User: What surface does this minibinder cover? Its target is a bifunctional inhibitor/plant lipid transfer protein/seed storage helical domain-containing protein from Mesangiospermae.

Target: MAMYFNTNILLLAFFAITGILFSGNNNNNMVVGDDCQGDMQGLVAQCSMYVQKGMPKMNPSQQCCSVIQKADMPCVCQHMTADVEKMIDMDKVIFVAQYCGRPVAPGTTCGSYTVPSPPTIA

Starting binder: PSLKEIITRMFRKHLRAFLRRAGSKIRSLINALKKVKKQEKEAGGANPANFELQKMLIRPMIKEQIKKMRRQLRIKLSAFSLLMSLL

Co-folded model of the target and the binder:
């Protein structure tokens, strides 16, 4: 029954809440980079064998490289978990990316993994 | 129609579209897992480690998408409830 309220606070709350409520509708597949599920599915299907632990290092197929070249790698890396990193060989991931023409810059983070800097030339 | 009714109608439309898209993403991953299982059966025991790796990578993706959908839904419902209480 206390009807006192600050109009400025209500306006600020209204704009903040409506932004939260309707976020995502303005990005109806027009903004690339928020959803890379298709890229991750393609990477699993085409590239998983080249990053397996316990296998010799192999040059990736053209099909694998095609997926790597098209994938939103920053988005894929944001979805990497520590469990995934334990299942795959991260050194092979770096090799495959480089072989396919998308070398990973030192200091780049992917999940909890950070690409090591090259040794300083002495 | 009142402002509350208009906002409720707009929110219901938004929520339906959100759930349809989230459901489509989850279905796509389930279909990918089914495809891996079918390929494993057709391979007759060849490359068992790779098929296991693929399944191990896809299953957490399904769990994460469901978790993400539930979190976003909870946020949207809470924000809608708060907005209605301010009107």
């Amino acid at each position: 029954m206390a009807m006192y309220f600050n109009t400025n606070i209500l306006l600020l709350a209204f704009f903040a809440i409506t932004g939260i409520l309707f976020s995502g509708n303005n990005n109806n597949n027009m903004v690339v980079g928020d959803d890379c599920q298709g890229d991750m599915q393609g990477l699993v299907a085409q590239c998983s064998m080249y990053v397996q632990k316990g296998m010799p290092k192999m040059n990736p197929s053209q099909q694998c490289c095609s997926v790597i070249q098209k994938a939103d790698m920053p988005c894929v890396c944001q979805h990497m978990t520590a469990d995934v990193e334990k299942m795959i060989d991260m050194d092979k991931v770096i090799f495959v990316a480089q072989y396919c023409g998308r070398p990973v810059a030192p200091g780049t983070t992917c999940g909890s993994y950070t690409v090591p800097s090259p040794p300083t030339i002495a | 129609p009142s402002l509350k009714e208009i906002i409720t109608r707009m929110f219901r439309k938004h929520l339906r579209a959100f759930l349809r898209r989230a459901g489509s993403k989850i279905r796509s991953l389930i279909n990918a897992l089914k495809k891996v299982k079918k390929q494993e059966k057709e391979a007759g025991g060849a490359n068992p480690a790779n098929f296991e790796l693929q399944k191990m990578l896809i299953r957490p993706m399904i769990k994460e998408q469901i978790k993400k959908m539930r979190r976003q839904l909870r946020i949207k419902l809470s924000a809608f409830s708060l907005l209605m209480s301010l009107l």

Advisor: The binder's two helices cover a hydrophobic stretch of the target from Phe14 to Phe22, a polar patch around Asp35, Gln37 and Gln41, and a surface formed by Met40, Val44, Ser48, Val84 and Met87. All structures and changes in binding here are computed, not measured. Each step is compared with the template, the best design so far.

User: What happens with Leu29Lys, Phe80Met and Leu86Tyr?

Advisor: The modelled interface deteriorates sharply, and no reliable pose emerges. In the template, first-helix Leu29 rests against the target's Gln37 and Gln41. On the second helix, Phe80 meets the target's Leu21, and Leu86 grazes its Ala13 and Ile17. Losing hydrophobic packing may be the cause, but no single replacement can be blamed.

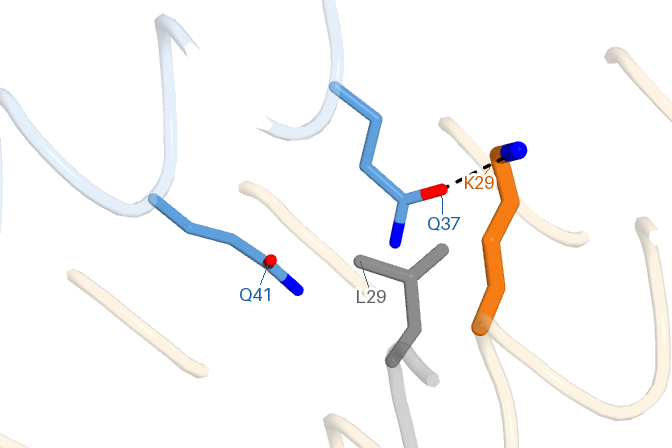
Leu29Lys beside target Gln37 and Gln41, with the old side chain gray, the new one orange and target residues blue. Each close-up shows one of several predicted models, with close polar atoms joined by dashes; only those that persist from model to model count as bonds in the text.

User: And Leu57Phe with Ala79Ser, in the second helix?

Advisor: This pair is predicted to bind far worse. Phe57 keeps the leucine's contacts with the target's Val44 and Val84 and adds Met80 and Ile88, while position 79 trades the target's Ile20 for Leu21. The ring may be too bulky, or serine too polar for its hydrophobic neighbor.

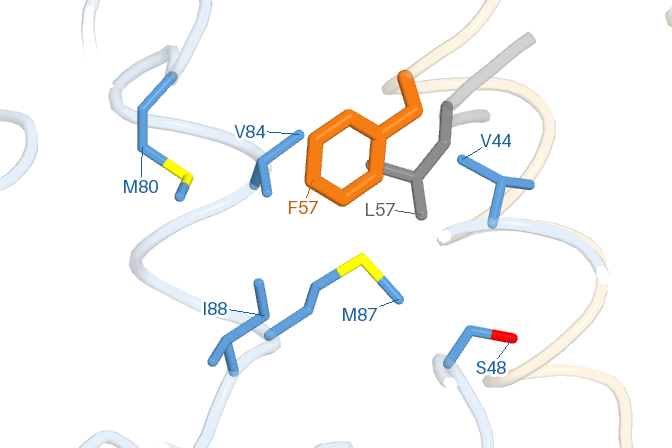
Leu57Phe among target Val44, Met80, Val84 and Ile88.

User: What about Lys13Arg, Ala46Lys and Gln65Arg?

Advisor: The modelled interface improves, and this becomes the template. Second-helix Gln65 only brushes the target's Gln37, whereas Arg65 hydrogen-bonds to it and forms a salt bridge with the target's Asp35. First-helix position 13 and loop position 46 make no lasting contact before or after. The salt bridge is a plausible cause, though the replacements come together and the pose shifts.

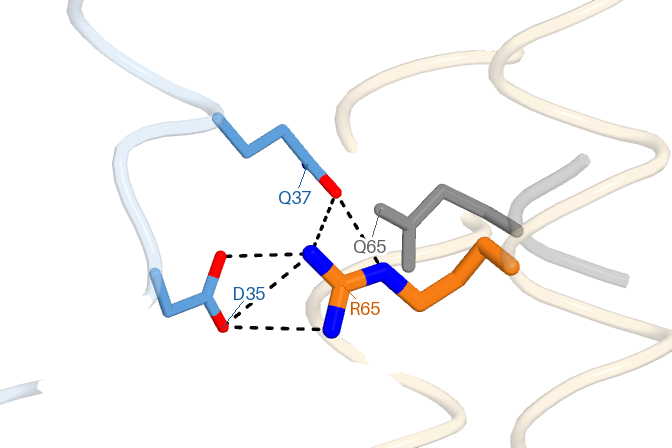
Gln65Arg with target Asp35 and Gln37.

User: Does Lys76Tyr change anything?

Advisor: Predicted binding stays about level, so the template keeps lysine. This second-helix position exchanges a hydrogen bond to the backbone of the target's Ile20 for ring contact with Ile20 and Leu21, while the binder's Ala79 loses Ile20. The gains and losses may cancel.

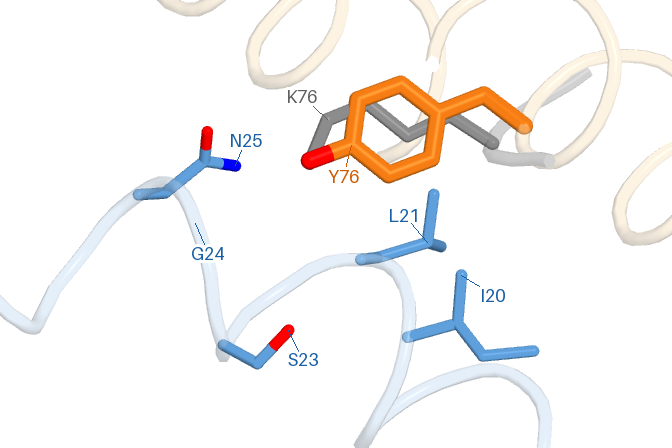
Lys76Tyr near target Ile20 and Leu21.

User: How do Ser28Lys, Leu29Ile and Leu53Phe fare?

Advisor: By the model, this design is much less likely to bind. In the first helix, Lys28 lacks serine's hydrogen bond to the target's Gln41, and Ile29 keeps the target's Gln37 but loses Gln41. Second-helix Phe53 meets the same target residues as leucine: Ser48, Gln52, Met87 and Ile88. A looser hold on Gln41 may matter, as may crowding by the ring.

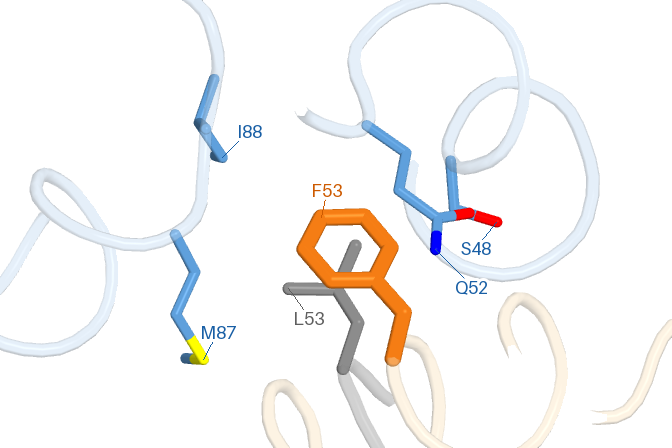
Leu53Phe against target Ser48, Gln52, Met87 and Ile88.

User: Next, Met61Ile with Leu87Tyr?

Advisor: The design is predicted to bind worse. Second-helix position 61 touches the target's Met40 either way, and the binder's terminal position 87 has no stable partner in either form. The contacts leave the result unexplained, though branched isoleucine may fit less well than flexible methionine.

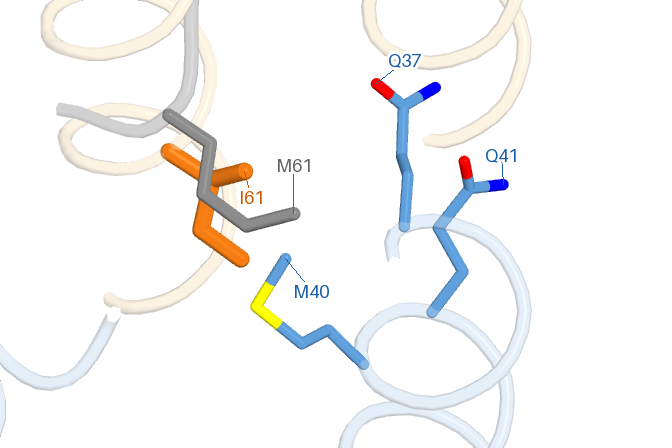
Met61Ile beside target Met40.

User: What does Asn50Asp do?

Advisor: The modelled interface deteriorates. Early in the second helix, both side chains hydrogen-bond to the target's Ser48 and Gln52 and lie against its Met49. Since those contacts persist, the likely cost is a negative charge partly shielded from water among uncharged partners.

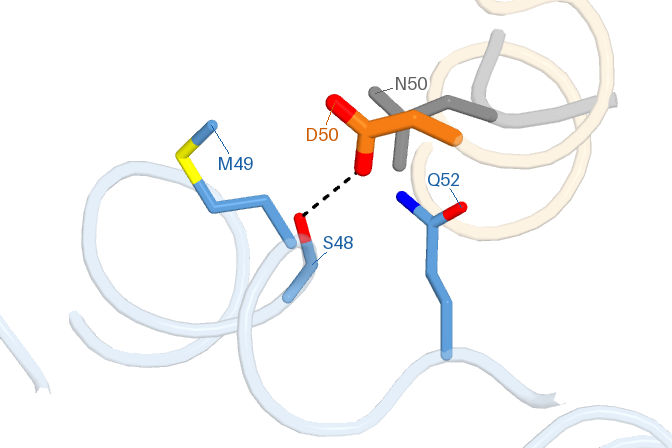
Asn50Asp with target Ser48, Met49 and Gln52.

User: And Lys25Ala plus Met56Val?

Advisor: Binding becomes less likely, by the model. First-helix Ala25 keeps the backbone hydrogen bond to the target's Gln37 but loses lysine's packing against it. Second-helix Val56 still touches the target's Met87, as methionine does, and the pose shifts. Either shorter side chain could leave a looser fit.

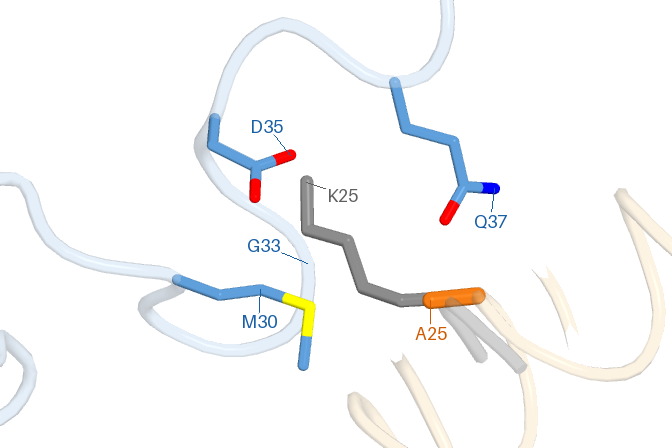
Lys25Ala near target Asp35 and Gln37.

User: What follows from Ala32Phe and Leu87Gln?

Advisor: This design is predicted to bind better, and both replacements enter the template. First-helix Ala32 hardly reaches the target's Gln41, while Phe32 lies across its Gln41, Val44 and Ala45. The binder's Asn50 and Gln54 also gain hydrogen bonds to the target backbone. Binder position 87 stays without a partner, so filling space with the ring is the likelier explanation, although it is not tested alone.

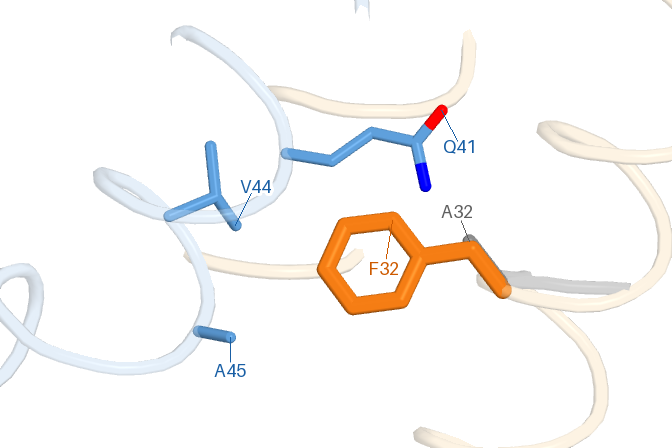
Ala32Phe against target Gln41, Val44 and Ala45.

User: How about Phe32Val, Met61Phe and Ala79Ser?

Advisor: The modelled interface deteriorates severely, with no trustworthy pose to inspect. The replacements remove the ring covering the target's Gln41, Val44 and Ala45, add bulk beside its Met40, and put a hydroxyl by its Leu21. Any could contribute. Ala79Ser has now appeared in two poor designs, but never by itself.

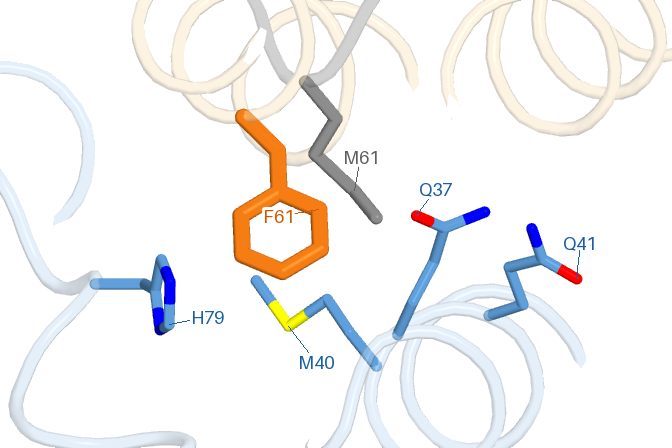
Met61Phe near target Gln37, Met40 and Gln41.

User: What about Met10Leu, in the first helix?

Advisor: The prediction is essentially unchanged, and methionine stays. Met10 touches the target's Phe22, whereas Leu10 has no persistent partner, which suggests that this contact contributes little.

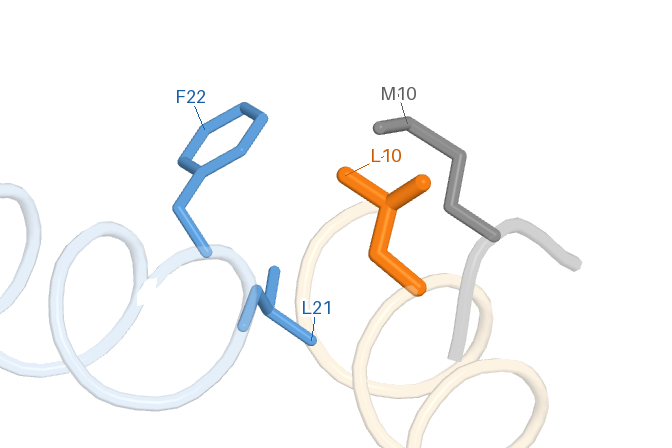
Met10Leu near target Leu21 and Phe22.

User: And Gln54Gly, Met56Gln and Leu82Ile, all in the second helix?

Advisor: Together they are predicted to bind far worse. Gln54 lies against the target's Val44 and hydrogen-bonds to its backbone and to Ser48, while glycine merely grazes Val44 and tends to destabilize helices. Positions 56 and 82 keep their respective target partners, Met87 and Ile17. The pose shifts, and the binder's Lys25 loses a salt bridge to the target's Asp35. Glycine is the main suspect, though it is not isolated.

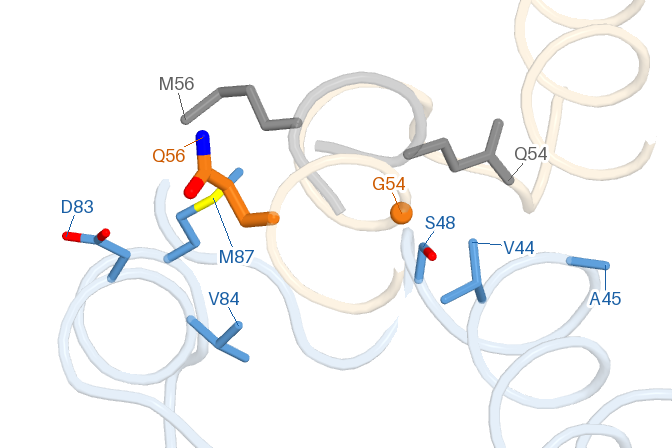
Gln54Gly and Met56Gln near target Val44, Ser48 and Met87.

User: Does Gln72Arg matter?

Advisor: By the model, binding is about as likely as before, so the template stands. Second-helix Gln72 has no regular target contact, and arginine only skims the target's Gly24, apparently finding no partner for its charge.

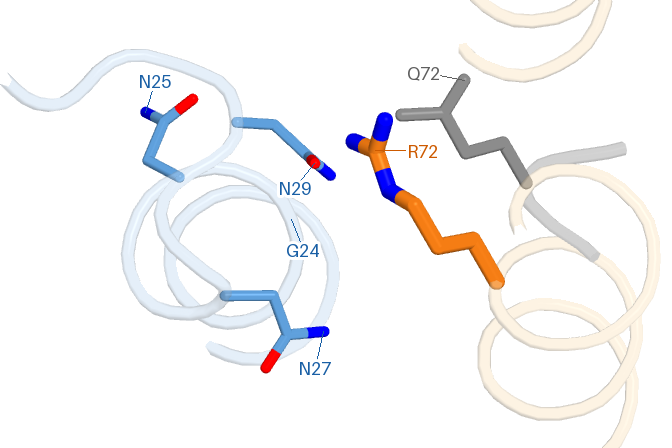
Gln72Arg near target Gly24 and Asn25.

User: What happens with Ala49Leu?

Advisor: The modelled interface deteriorates greatly. At the start of the second helix, both side chains make only glancing contact with the target's Gln52, so the contacts do not explain the drop. Leucine might disturb the local shape of the binder.

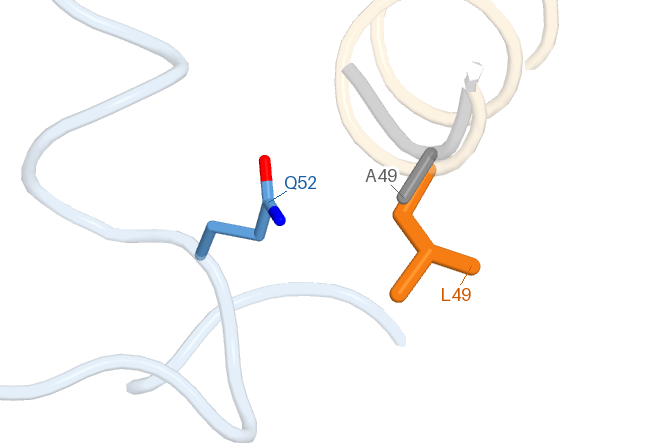
Ala49Leu beside target Gln52.

User: And Pro60His?

Advisor: The design is more likely to bind, by the model, and His60 joins the template. Pro60, within the second helix, has no sustained target contact. Histidine hydrogen-bonds to the target's Thr81 and rests against Thr81, Asp83, Val84 and Met87, while the binder's Leu57 exchanges the target's Val84 for Ile88. A polar ring seems to suit this mixed surface, and removing proline may also steady the helix.

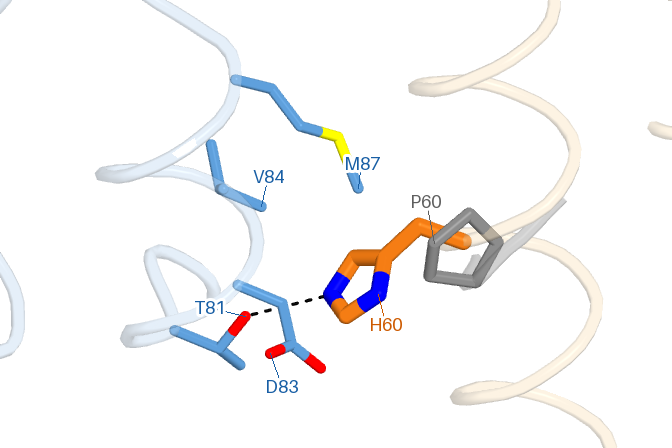
Pro60His with target Thr81, Asp83, Val84 and Met87.

User: What does Arg21Met do in the first helix?

Advisor: Predicted binding hardly moves, and arginine is retained. Its hydrogen bond to the target's Asn25 gives way to a faint methionine contact with the target's Asn27. The binder's His14 picks up a hydrogen bond to Asn25, which may compensate.

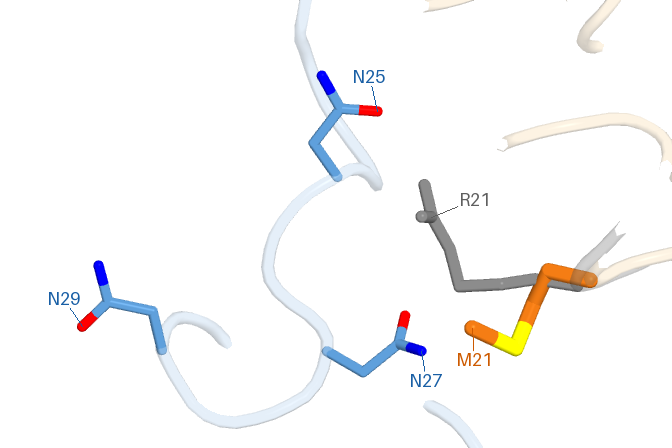
Arg21Met near target Asn25 and Asn27.

User: How does Met10Lys fare?

Advisor: The modelled interface is about as good as the template's, which is kept. Like leucine, lysine gives up contact with the target's Phe22, again suggesting that this position is tolerant.

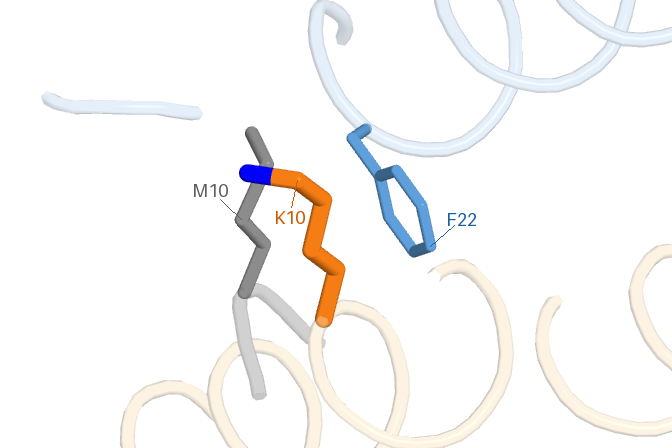
Met10Lys near target Phe22.

User: And Phe32Tyr?

Advisor: It is predicted to bind worse, so phenylalanine stays. Tyrosine still covers the target's Gln41 and Val44, and gains backbone hydrogen bonds to Gln41 and Ala45. However, it loses packing against Ala45, and the binder's Ser28, Gln54 and Lys76 each lose a hydrogen bond. Accommodating the hydroxyl may disturb more than it adds.

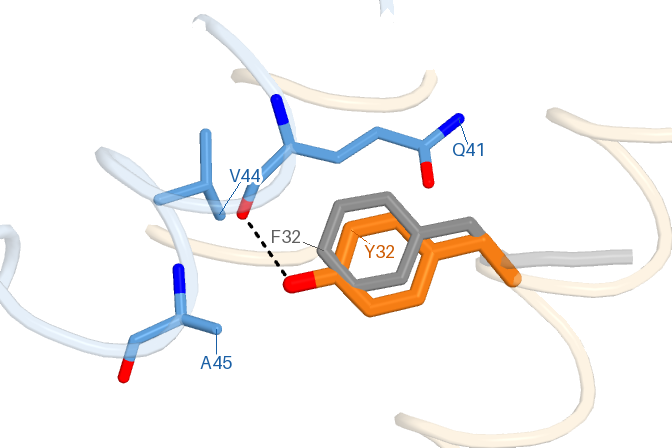
Phe32Tyr against target Gln41, Val44 and Ala45.

User: Which design is best overall?

Advisor: It is the template carrying Lys13Arg, Ala32Phe, Ala46Lys, Pro60His, Gln65Arg and Leu87Gln. It is predicted to bind far better than the starting design, with a confidently modelled interface.

Final binder: PSLKEIITRMFRRHLRAFLRRAGSKIRSLINFLKKVKKQEKEAGGKNPANFELQKMLIRHMIKERIKKMRRQLRIKLSAFSLLMSLQ

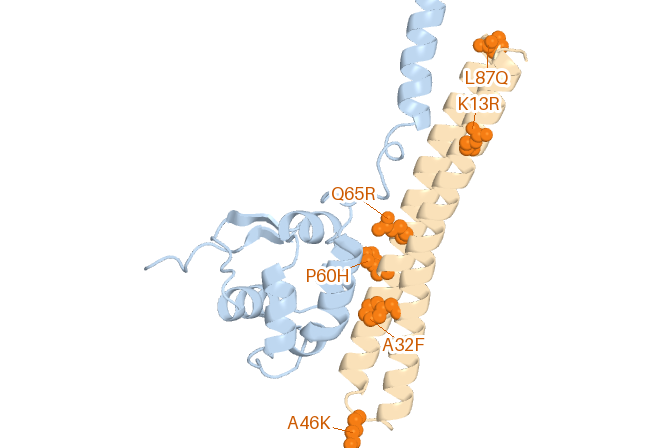
The final complex, with the target pale blue, the binder pale orange and side chains that differ from the start as orange spheres.

User: So what does this target want from a binder?

Advisor: The predictions favor a hydrophobic center with well-matched polar contacts around it. On the binder, that means Phe32 over the target's Gln41, Val44 and Ala45, Leu53 and Leu57 by its Met87 and Ile88, and Met61 at its Met40. They also favor His60 by the target's Thr81, positive Arg65 and Lys25 near its Asp35, and neutral hydrogen bonders at binder positions 28, 50 and 54. The binder's Phe11, Ala79, Leu82 and Leu83 cover the target's hydrophobic stretch from Phe14 to Leu21. Binder positions 10, 21, 72 and 76 tolerate the replacements tried.

Single replacements argue against aspartate at binder position 50, leucine at 49 and tyrosine at 32. Combined replacements argue more tentatively against aromatic rings at 53, 57 or 61, glycine at 54 and serine at 79.